Client: What is the target?

Consultant: It is the enamine deaminase RidA from Rhodospirillales, or possibly one domain of it. The site combines a helical surface with a neighboring serine-rich loop.

Client: Here is the target sequence: MGTSRREPCCQPGRYAVHPDRSSRLAGAIRPLAPSPRAIIGRHAMPVDITHSNPAAVRAPTGYTHAIQISGEHRRLIISGQVGMAVDGSVSSSGEGQIAQAFANLRAILSAHGMGVENIVKTTSFLTDRGMLDAFRSARSVVFGDHAPASTLLFVAGLADPRWVVEIEAEAVA

And here is the starting design, a 64-residue minibinder: SYLKQFGNDIKAAADYLRKRYGPGDFAALYGKRFFADKDAAGKTPDERYRDFLDDLLKKEAEKQ

Co-folded model of the target and the binder:
Amino acid sequence: MGTSRREPCCQPGRYAVHPDRSSRLAGAIRPLAPSPRAIIGRHAMPVDITHSNPAAVRAPTGYTHAIQISGEHRRLIISGQVGMAVDGSVSSSGEGQIAQAFANLRAILSAHGMGVENIVKTTSFLTDRGMLDAFRSARSVVFGDHAPASTLLFVAGLADPRWVVEIEAEAVA
Amino acid sequence: SYLKQFGNDIKAAADYLRKRYGPGDFAALYGKRFFADKDAAGKTPDERYRDFLDDLLKKEAEKQ
């Protein structure tokens, strides 16, 4: 009857987006227009995502040195995606595996109401240095002008010797 | 069809086209095809790749 109040797994960080975020700025009464993301959430402060490439660090090529995330947001941590299709098949081509790995990322994002524009960090693993240009070009097709923080490594191998690419990612909304 | 000029050897056709376009541009062409292809249901990744190679070879032949 009144037992629902005892939720053993309930944590304060349970995302209770509330209540007094406006009061954190006591004395500051100029309301800010909500971002499009805050319109989705009932009372959430909009996420603020700032890309930073300080002049003291050599300019990046197709990625961003730092991405600062502040405000209330959903955080999606995505396990590394390899070029394996739903039926377990793996393309015999590197281009095929790269395309499939990105498709798997997009499918996971879509299942969470996100797109590639929500990705803030990728870590990518290739087994063949000869695939560098192919990977960069395929990534550009997927991301367009979007430039997450990025790490790219060449490794001796992945968990299955057929796999030539693995991409893990983190997204926010 | 156009793969016959390579004995239906997918690797040979792909190697030829990579050399012709450069590995980056070739991969971009496939990526664009892959994400735009709404009729991919029921095809394996290698069937989709084979169709792409055949279509790209057809475009090369039409440049003549």

How do they meet?

Consultant: Every structure and every change in binding here comes from a computational model, not from measurement. The binder's third helix lays F26, A27, Y30, K32, F34 and F35 across the target's helices, roughly from E95 to R106 and from A134 to V142. The backbone of binder G24 hydrogen-bonds to target S137. From the binder's fourth helix, P45, D46 and Y49 meet the target's S91 to S93 loop, while binder R18 forms a salt bridge with target E95.

Client: What does F34Y+F35Y do to the starting design?

Consultant: It is expected to reduce affinity. Binder Y34 keeps its contacts with target A99, Q100 and A103 and adds a hydrogen bond to Q100. Y35 stays against F102, A103, R106 and V142, reaches A99 and V141, and hydrogen-bonds to the A99 backbone. Perhaps the new bonds do not repay the cost of taking two hydroxyls out of water on a largely nonpolar surface. The starting design remains the incumbent, the best so far.

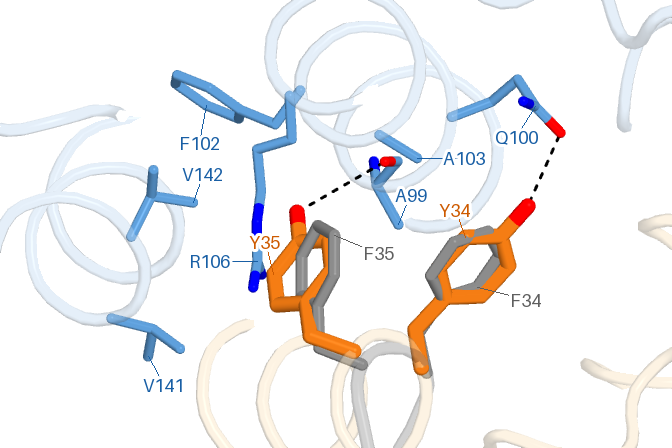
F34Y+F35Y near target A99, Q100, F102, A103 and R106, with old side chains gray, new ones orange and target residues blue. Only one of the repeated predictions is pictured each time, with dashes for its possible hydrogen bonds; the text follows the consensus of the predictions, so the two can differ.

Client: And K11E+Y49F?

Consultant: This mutant is far less likely to bind, by the model. Binder F49 rests against target S93 and E95 but lacks the hydroxyl that bonded to E95. Position 11, previously without a steady contact, now brushes S92 and S93. Binder K32 loses V141, and F35 trades A103 for V141. The lost bond or a new negative charge near an acidic site could be responsible.

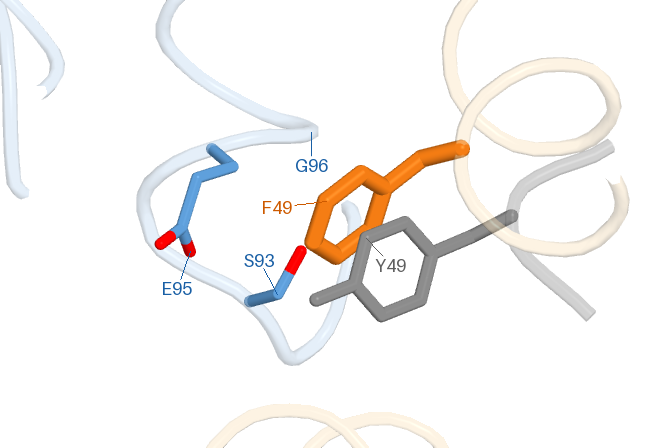
Y49F beside target S93, E95 and G96.

Client: What about D25K+A28G?

Consultant: The pair is predicted to be damaging. Binder position 25 only grazes target S137, and position 28 grazes S137 and V141, both before and after, so the contacts do not explain it. Glycine may destabilize the binder's third helix, as may a positive charge near its start.

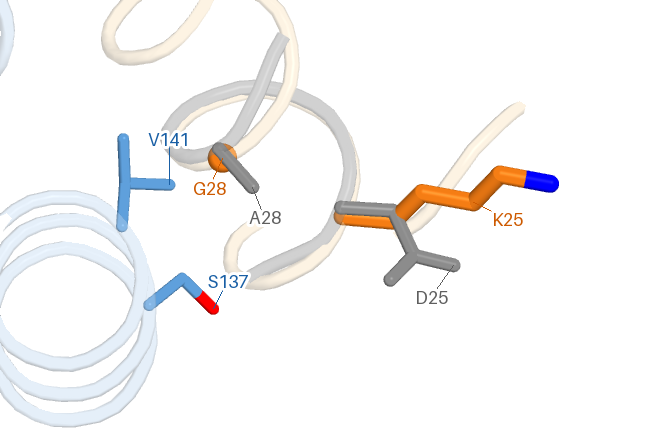
D25K+A28G with target S137 and V141.

Client: How does G24W+F34I fare?

Consultant: Affinity is expected to fall sharply, and the model finds no reliable placement for the binder. In the incumbent, G24 brings its backbone up to target S137, where tryptophan may be too bulky. Isoleucine may also cover A99, Q100 and A103 less well than the ring of binder F34. Both explanations are guesses.

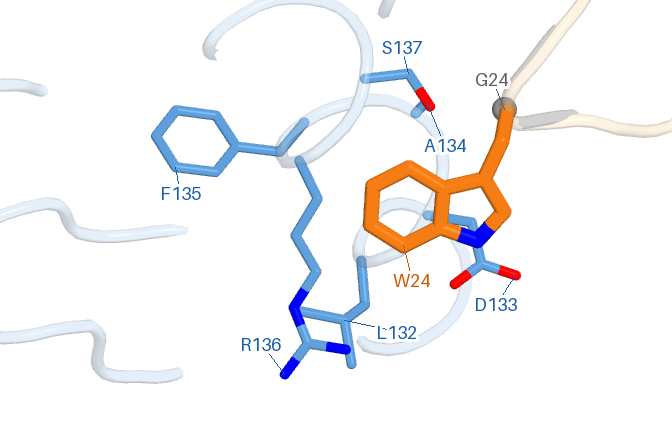
G24W laid onto the incumbent's pose, near target D133, A134 and S137.

Client: What happens with G24E+F35I?

Consultant: It is predicted to be tolerated, with no clear gain, so the incumbent stays. The binder shifts. Its E24 loses the backbone bond to target S137 and just reaches D133, while I35 leaves F102, A103, R106 and V142 for A99, A138 and V141. Binder K11 gains a backbone hydrogen bond with S92, A27 moves from A134 to D133, and the Y30 contact with G96 and the K32 contact with V141 disappear. Gains and losses apparently balance in this different arrangement.

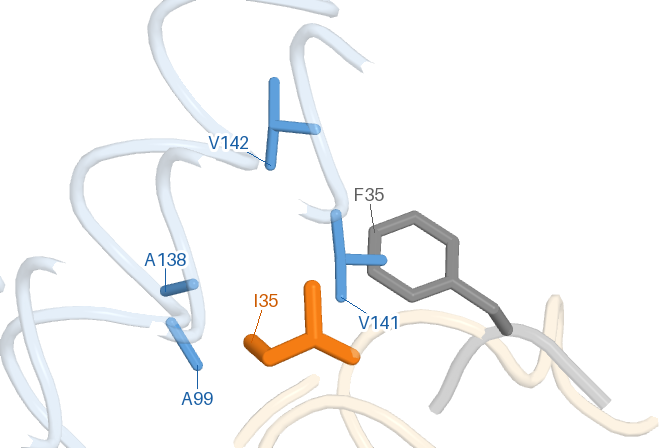
F35I by target A99, A138, V141 and V142, with the old binder laid onto the new pose.

Client: What is the prediction for G31L+Y49F?

Consultant: It is expected to enhance affinity, and this mutant becomes the incumbent. Binder G31 hardly reached target V141, whereas L31 nestles against A99, A138 and V141. F49 keeps S93 without the bond to E95, P45 gains S89, and F35 gives up V142. Leucine plausibly fills an empty hydrophobic space, and it also suits a helix better than glycine. Since Y49F appeared in a damaging mutant too, G31L is the likelier source of the gain, although it is not tested alone.

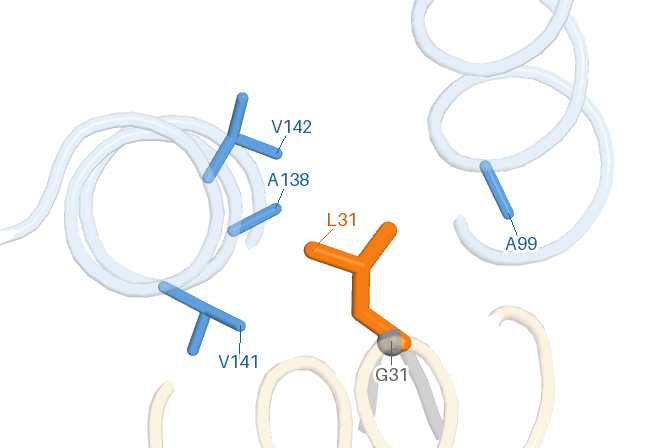
G31L among target A99, A138, V141 and V142.

Client: On that background, what does A28D+D46S do?

Consultant: The model rates it much less likely to bind and cannot settle on a pose. Binder D46 hydrogen-bonds to target S91 and S92, including the S92 backbone, and the shorter, uncharged serine probably cannot reproduce that network. A28D also puts a charge near hydrophobic V141, so either replacement could be at fault.

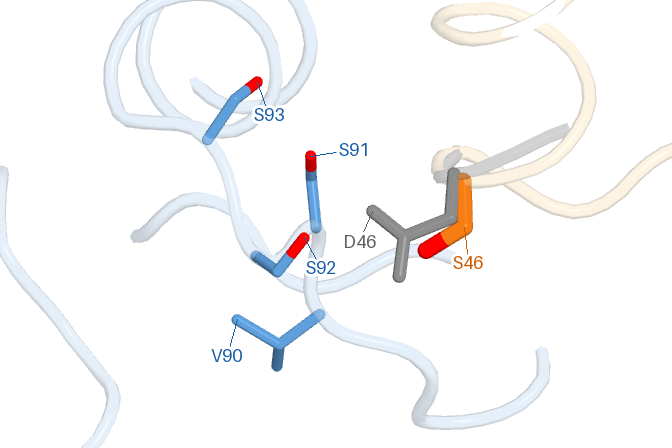
D46S laid onto the incumbent's pose, next to target S91, S92 and S93.

Client: And D46N+F49L?

Consultant: This is predicted to be severely damaging, with no dependable structure of the complex. Asparagine is about the size of aspartate but exchanges one accepting oxygen for a donor group and loses the charge, which may suit target S91 and S92 poorly. Leucine simultaneously removes the binder's ring beside S93.

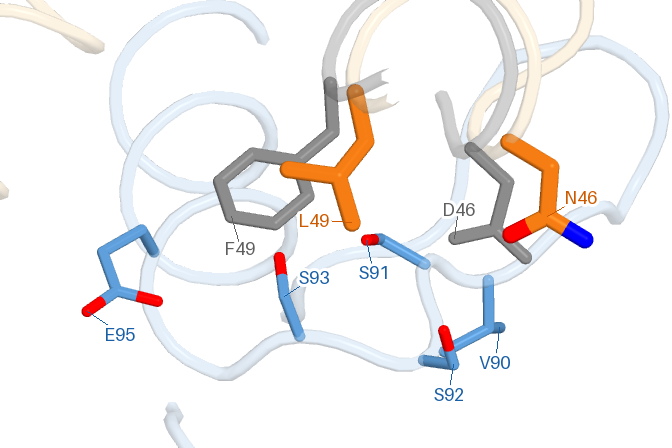
D46N+F49L laid onto the incumbent's pose, along target S91, S92, S93 and E95.

Client: What comes of F35K+D46M?

Consultant: A large loss of affinity is expected, and the binder's position becomes uncertain. Lysine replaces a ring lying against target F102, A103 and R106, and may be repelled by that arginine. Methionine cannot make the aspartate's hydrogen bonds to the serines. Three different replacements of binder D46 now accompany a lost pose, which suggests it matters, though each has a partner replacement.

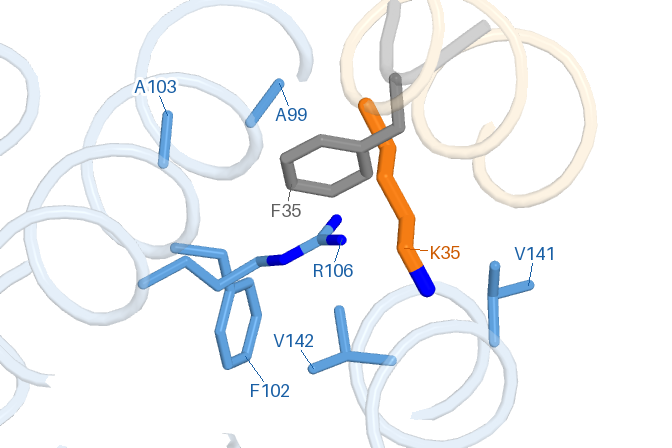
F35K laid onto the incumbent's pose, facing target F102, A103 and R106.

Client: What about D25N+D39N?

Consultant: By the model, this mutant is more likely to bind, and it is the new incumbent. Binder N25 skims target S137 just as the aspartate did, and loop position 39 has no steady contact in either form. The contacts offer no explanation. Removing two negative charges might improve longer-range electrostatics, but D25K also removed one and was part of a loss, so charge alone is no sure guide.

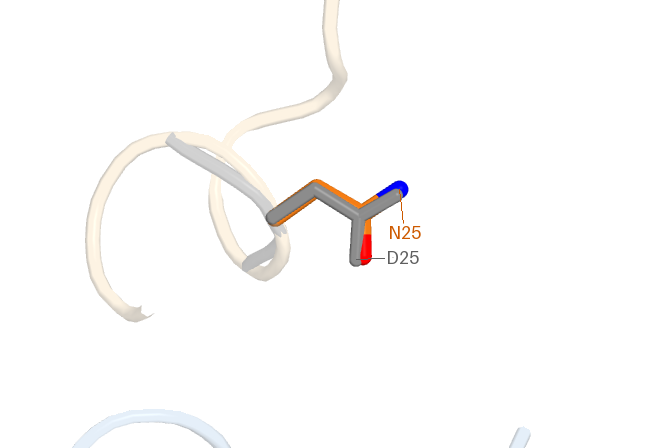
D25N, with no target residue close enough to be drawn.

Client: How does K32Y+F35W compare?

Consultant: It is predicted to be very damaging, and no trustworthy pose emerges. In the incumbent, binder K32 lies against target V141, presumably through its hydrocarbon stem, and F35 occupies the patch at F102, A103 and R106. Two bulkier aromatic groups on neighboring helical turns may overcrowd that surface.

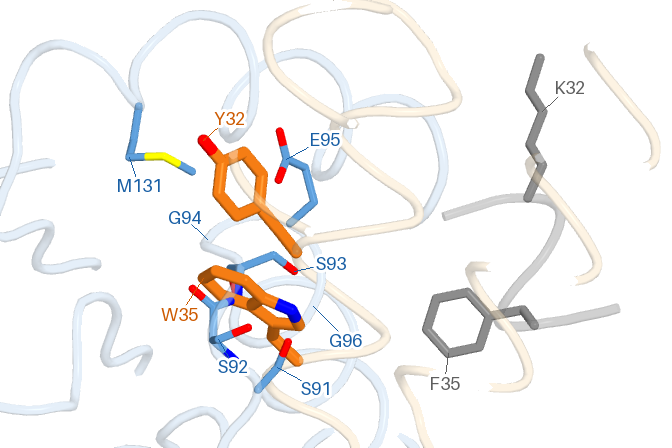
K32Y+F35W laid onto the incumbent's pose, with target S91 through G96 and M131 drawn.

Client: What does G7N+I10M change?

Consultant: Predicted affinity stays about the same, and neither replacement is kept. Binder position 7 is in a loop with no steady target contact. M10 gains a glancing touch on target S92, and D46 sits more closely against that serine. These small additions apparently count for little.

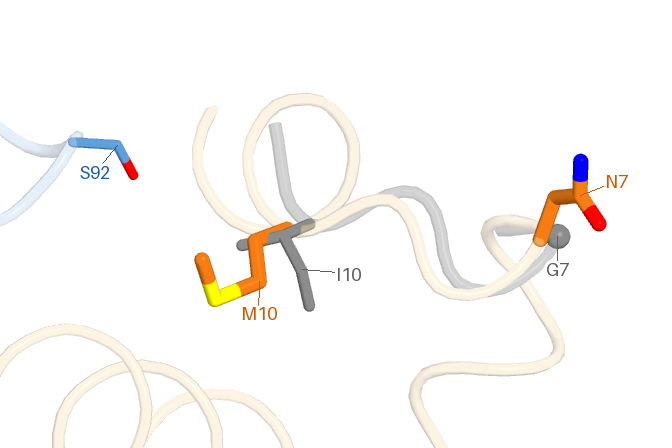
G7N+I10M, with target S92.

Client: And R18D+F49H?

Consultant: The mutant is expected to reduce affinity greatly, and the model cannot place it with confidence. R18D turns the binder's salt bridge with target E95 into a likely repulsion between acids. Histidine also offers S93 a smaller, more polar ring than phenylalanine. The charge reversal is a natural suspect, but its effect is not isolated.

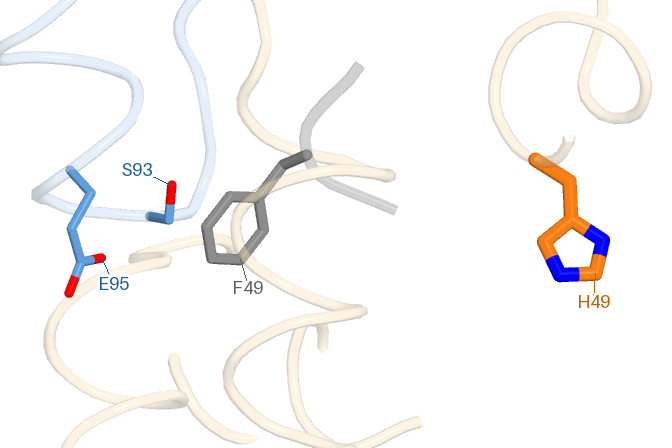
F49H laid onto the incumbent's pose, near target S93 and E95.

Client: What about G7N+R33W?

Consultant: Both together are predicted to be tolerated, without benefit, so the incumbent stands. Neither binder position makes a steady target contact before or after, although P45 picks up target A85. A large hydrophobic side chain presumably adds little when it has nothing to rest against.

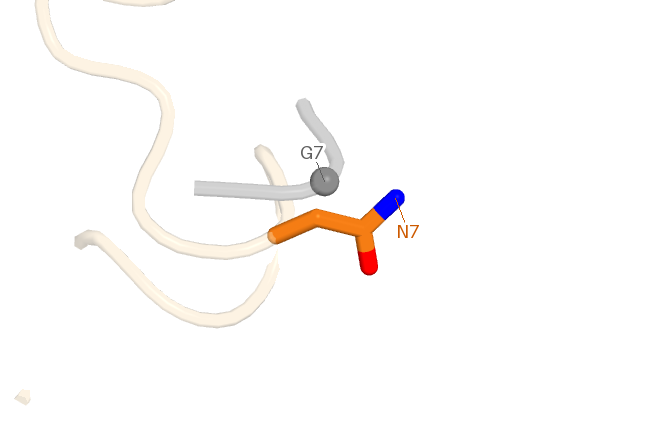
G7N, with no target residue near enough to show.

Client: How does A28I+F49M do?

Consultant: It is less likely to bind, by the model. Binder I28 makes fuller contact with target S137 and V141 than alanine did, and F35 regains V142. However, M49 only brushes S93, E95 and G96, where phenylalanine sat firmly on S93. Losing the ring may outweigh the added contacts, or the branched isoleucine may suit the helix poorly.

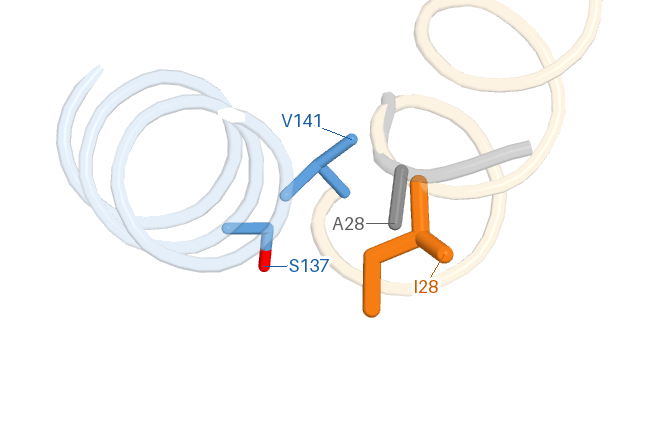
A28I against target S137 and V141.

Client: What does F34M+F35L give?

Consultant: A large drop in affinity is expected. Binder F34 covers target A99 and A103 in the incumbent, but M34 retains only A99. L35 holds R106 while losing F102 and A103. Both replacements are hydrophobic, so the problem is probably shape and reach. The earlier F35I was tolerated, but in a shifted pose and with F34 intact.

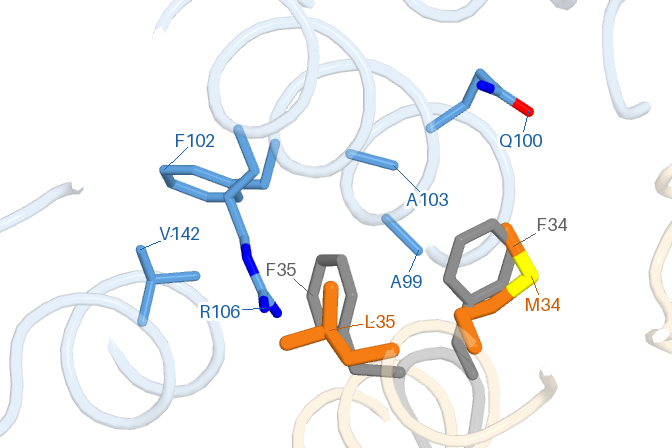
F34M+F35L near target A99, F102, A103 and R106.

Client: Which design is best overall?

Consultant: The one carrying D25N+G31L+D39N+Y49F. It is predicted to be far more likely to bind than the start, and its modelled interface is confident. Its sequence is: SYLKQFGNDIKAAADYLRKRYGPGNFAALYLKRFFADKNAAGKTPDERFRDFLDDLLKKEAEKQ

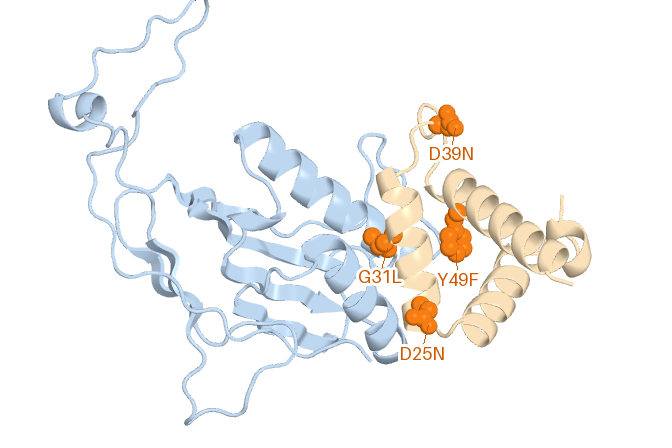
The final complex, with the target pale blue, the binder pale orange and side chains that differ from the start as orange spheres.

Client: So what does this target want from a binder?

Consultant: The predictions favor a hydrophobic helical face with polar anchors around it. On the binder, that means leucine at 31 against target A99, A138 and V141, and phenylalanines at 34 and 35 spanning A99, F102, A103 and R106. Binder F26 and Y30 flank target E95, A27 meets A134, and K32 meets V141. The apparent anchors are binder R18 for E95, the G24 backbone for S137, and D46 for S91 and S92, supported by P45 and an aromatic ring at 49 against S93. Asparagines at binder positions 25 and 39 are favored together, for unclear reasons.

The predictions argue against replacing binder D46, reversing the charge at 18, putting tryptophan at 24 or 35, or exchanging both central phenylalanines for tyrosines or flexible side chains. Because replacements come in pairs, each warning about a single position is an inference. Extra hydrogen bonds and bulk are not favored in themselves, and a side chain seems to help most where it fits an unfilled nonpolar space without disturbing the anchors.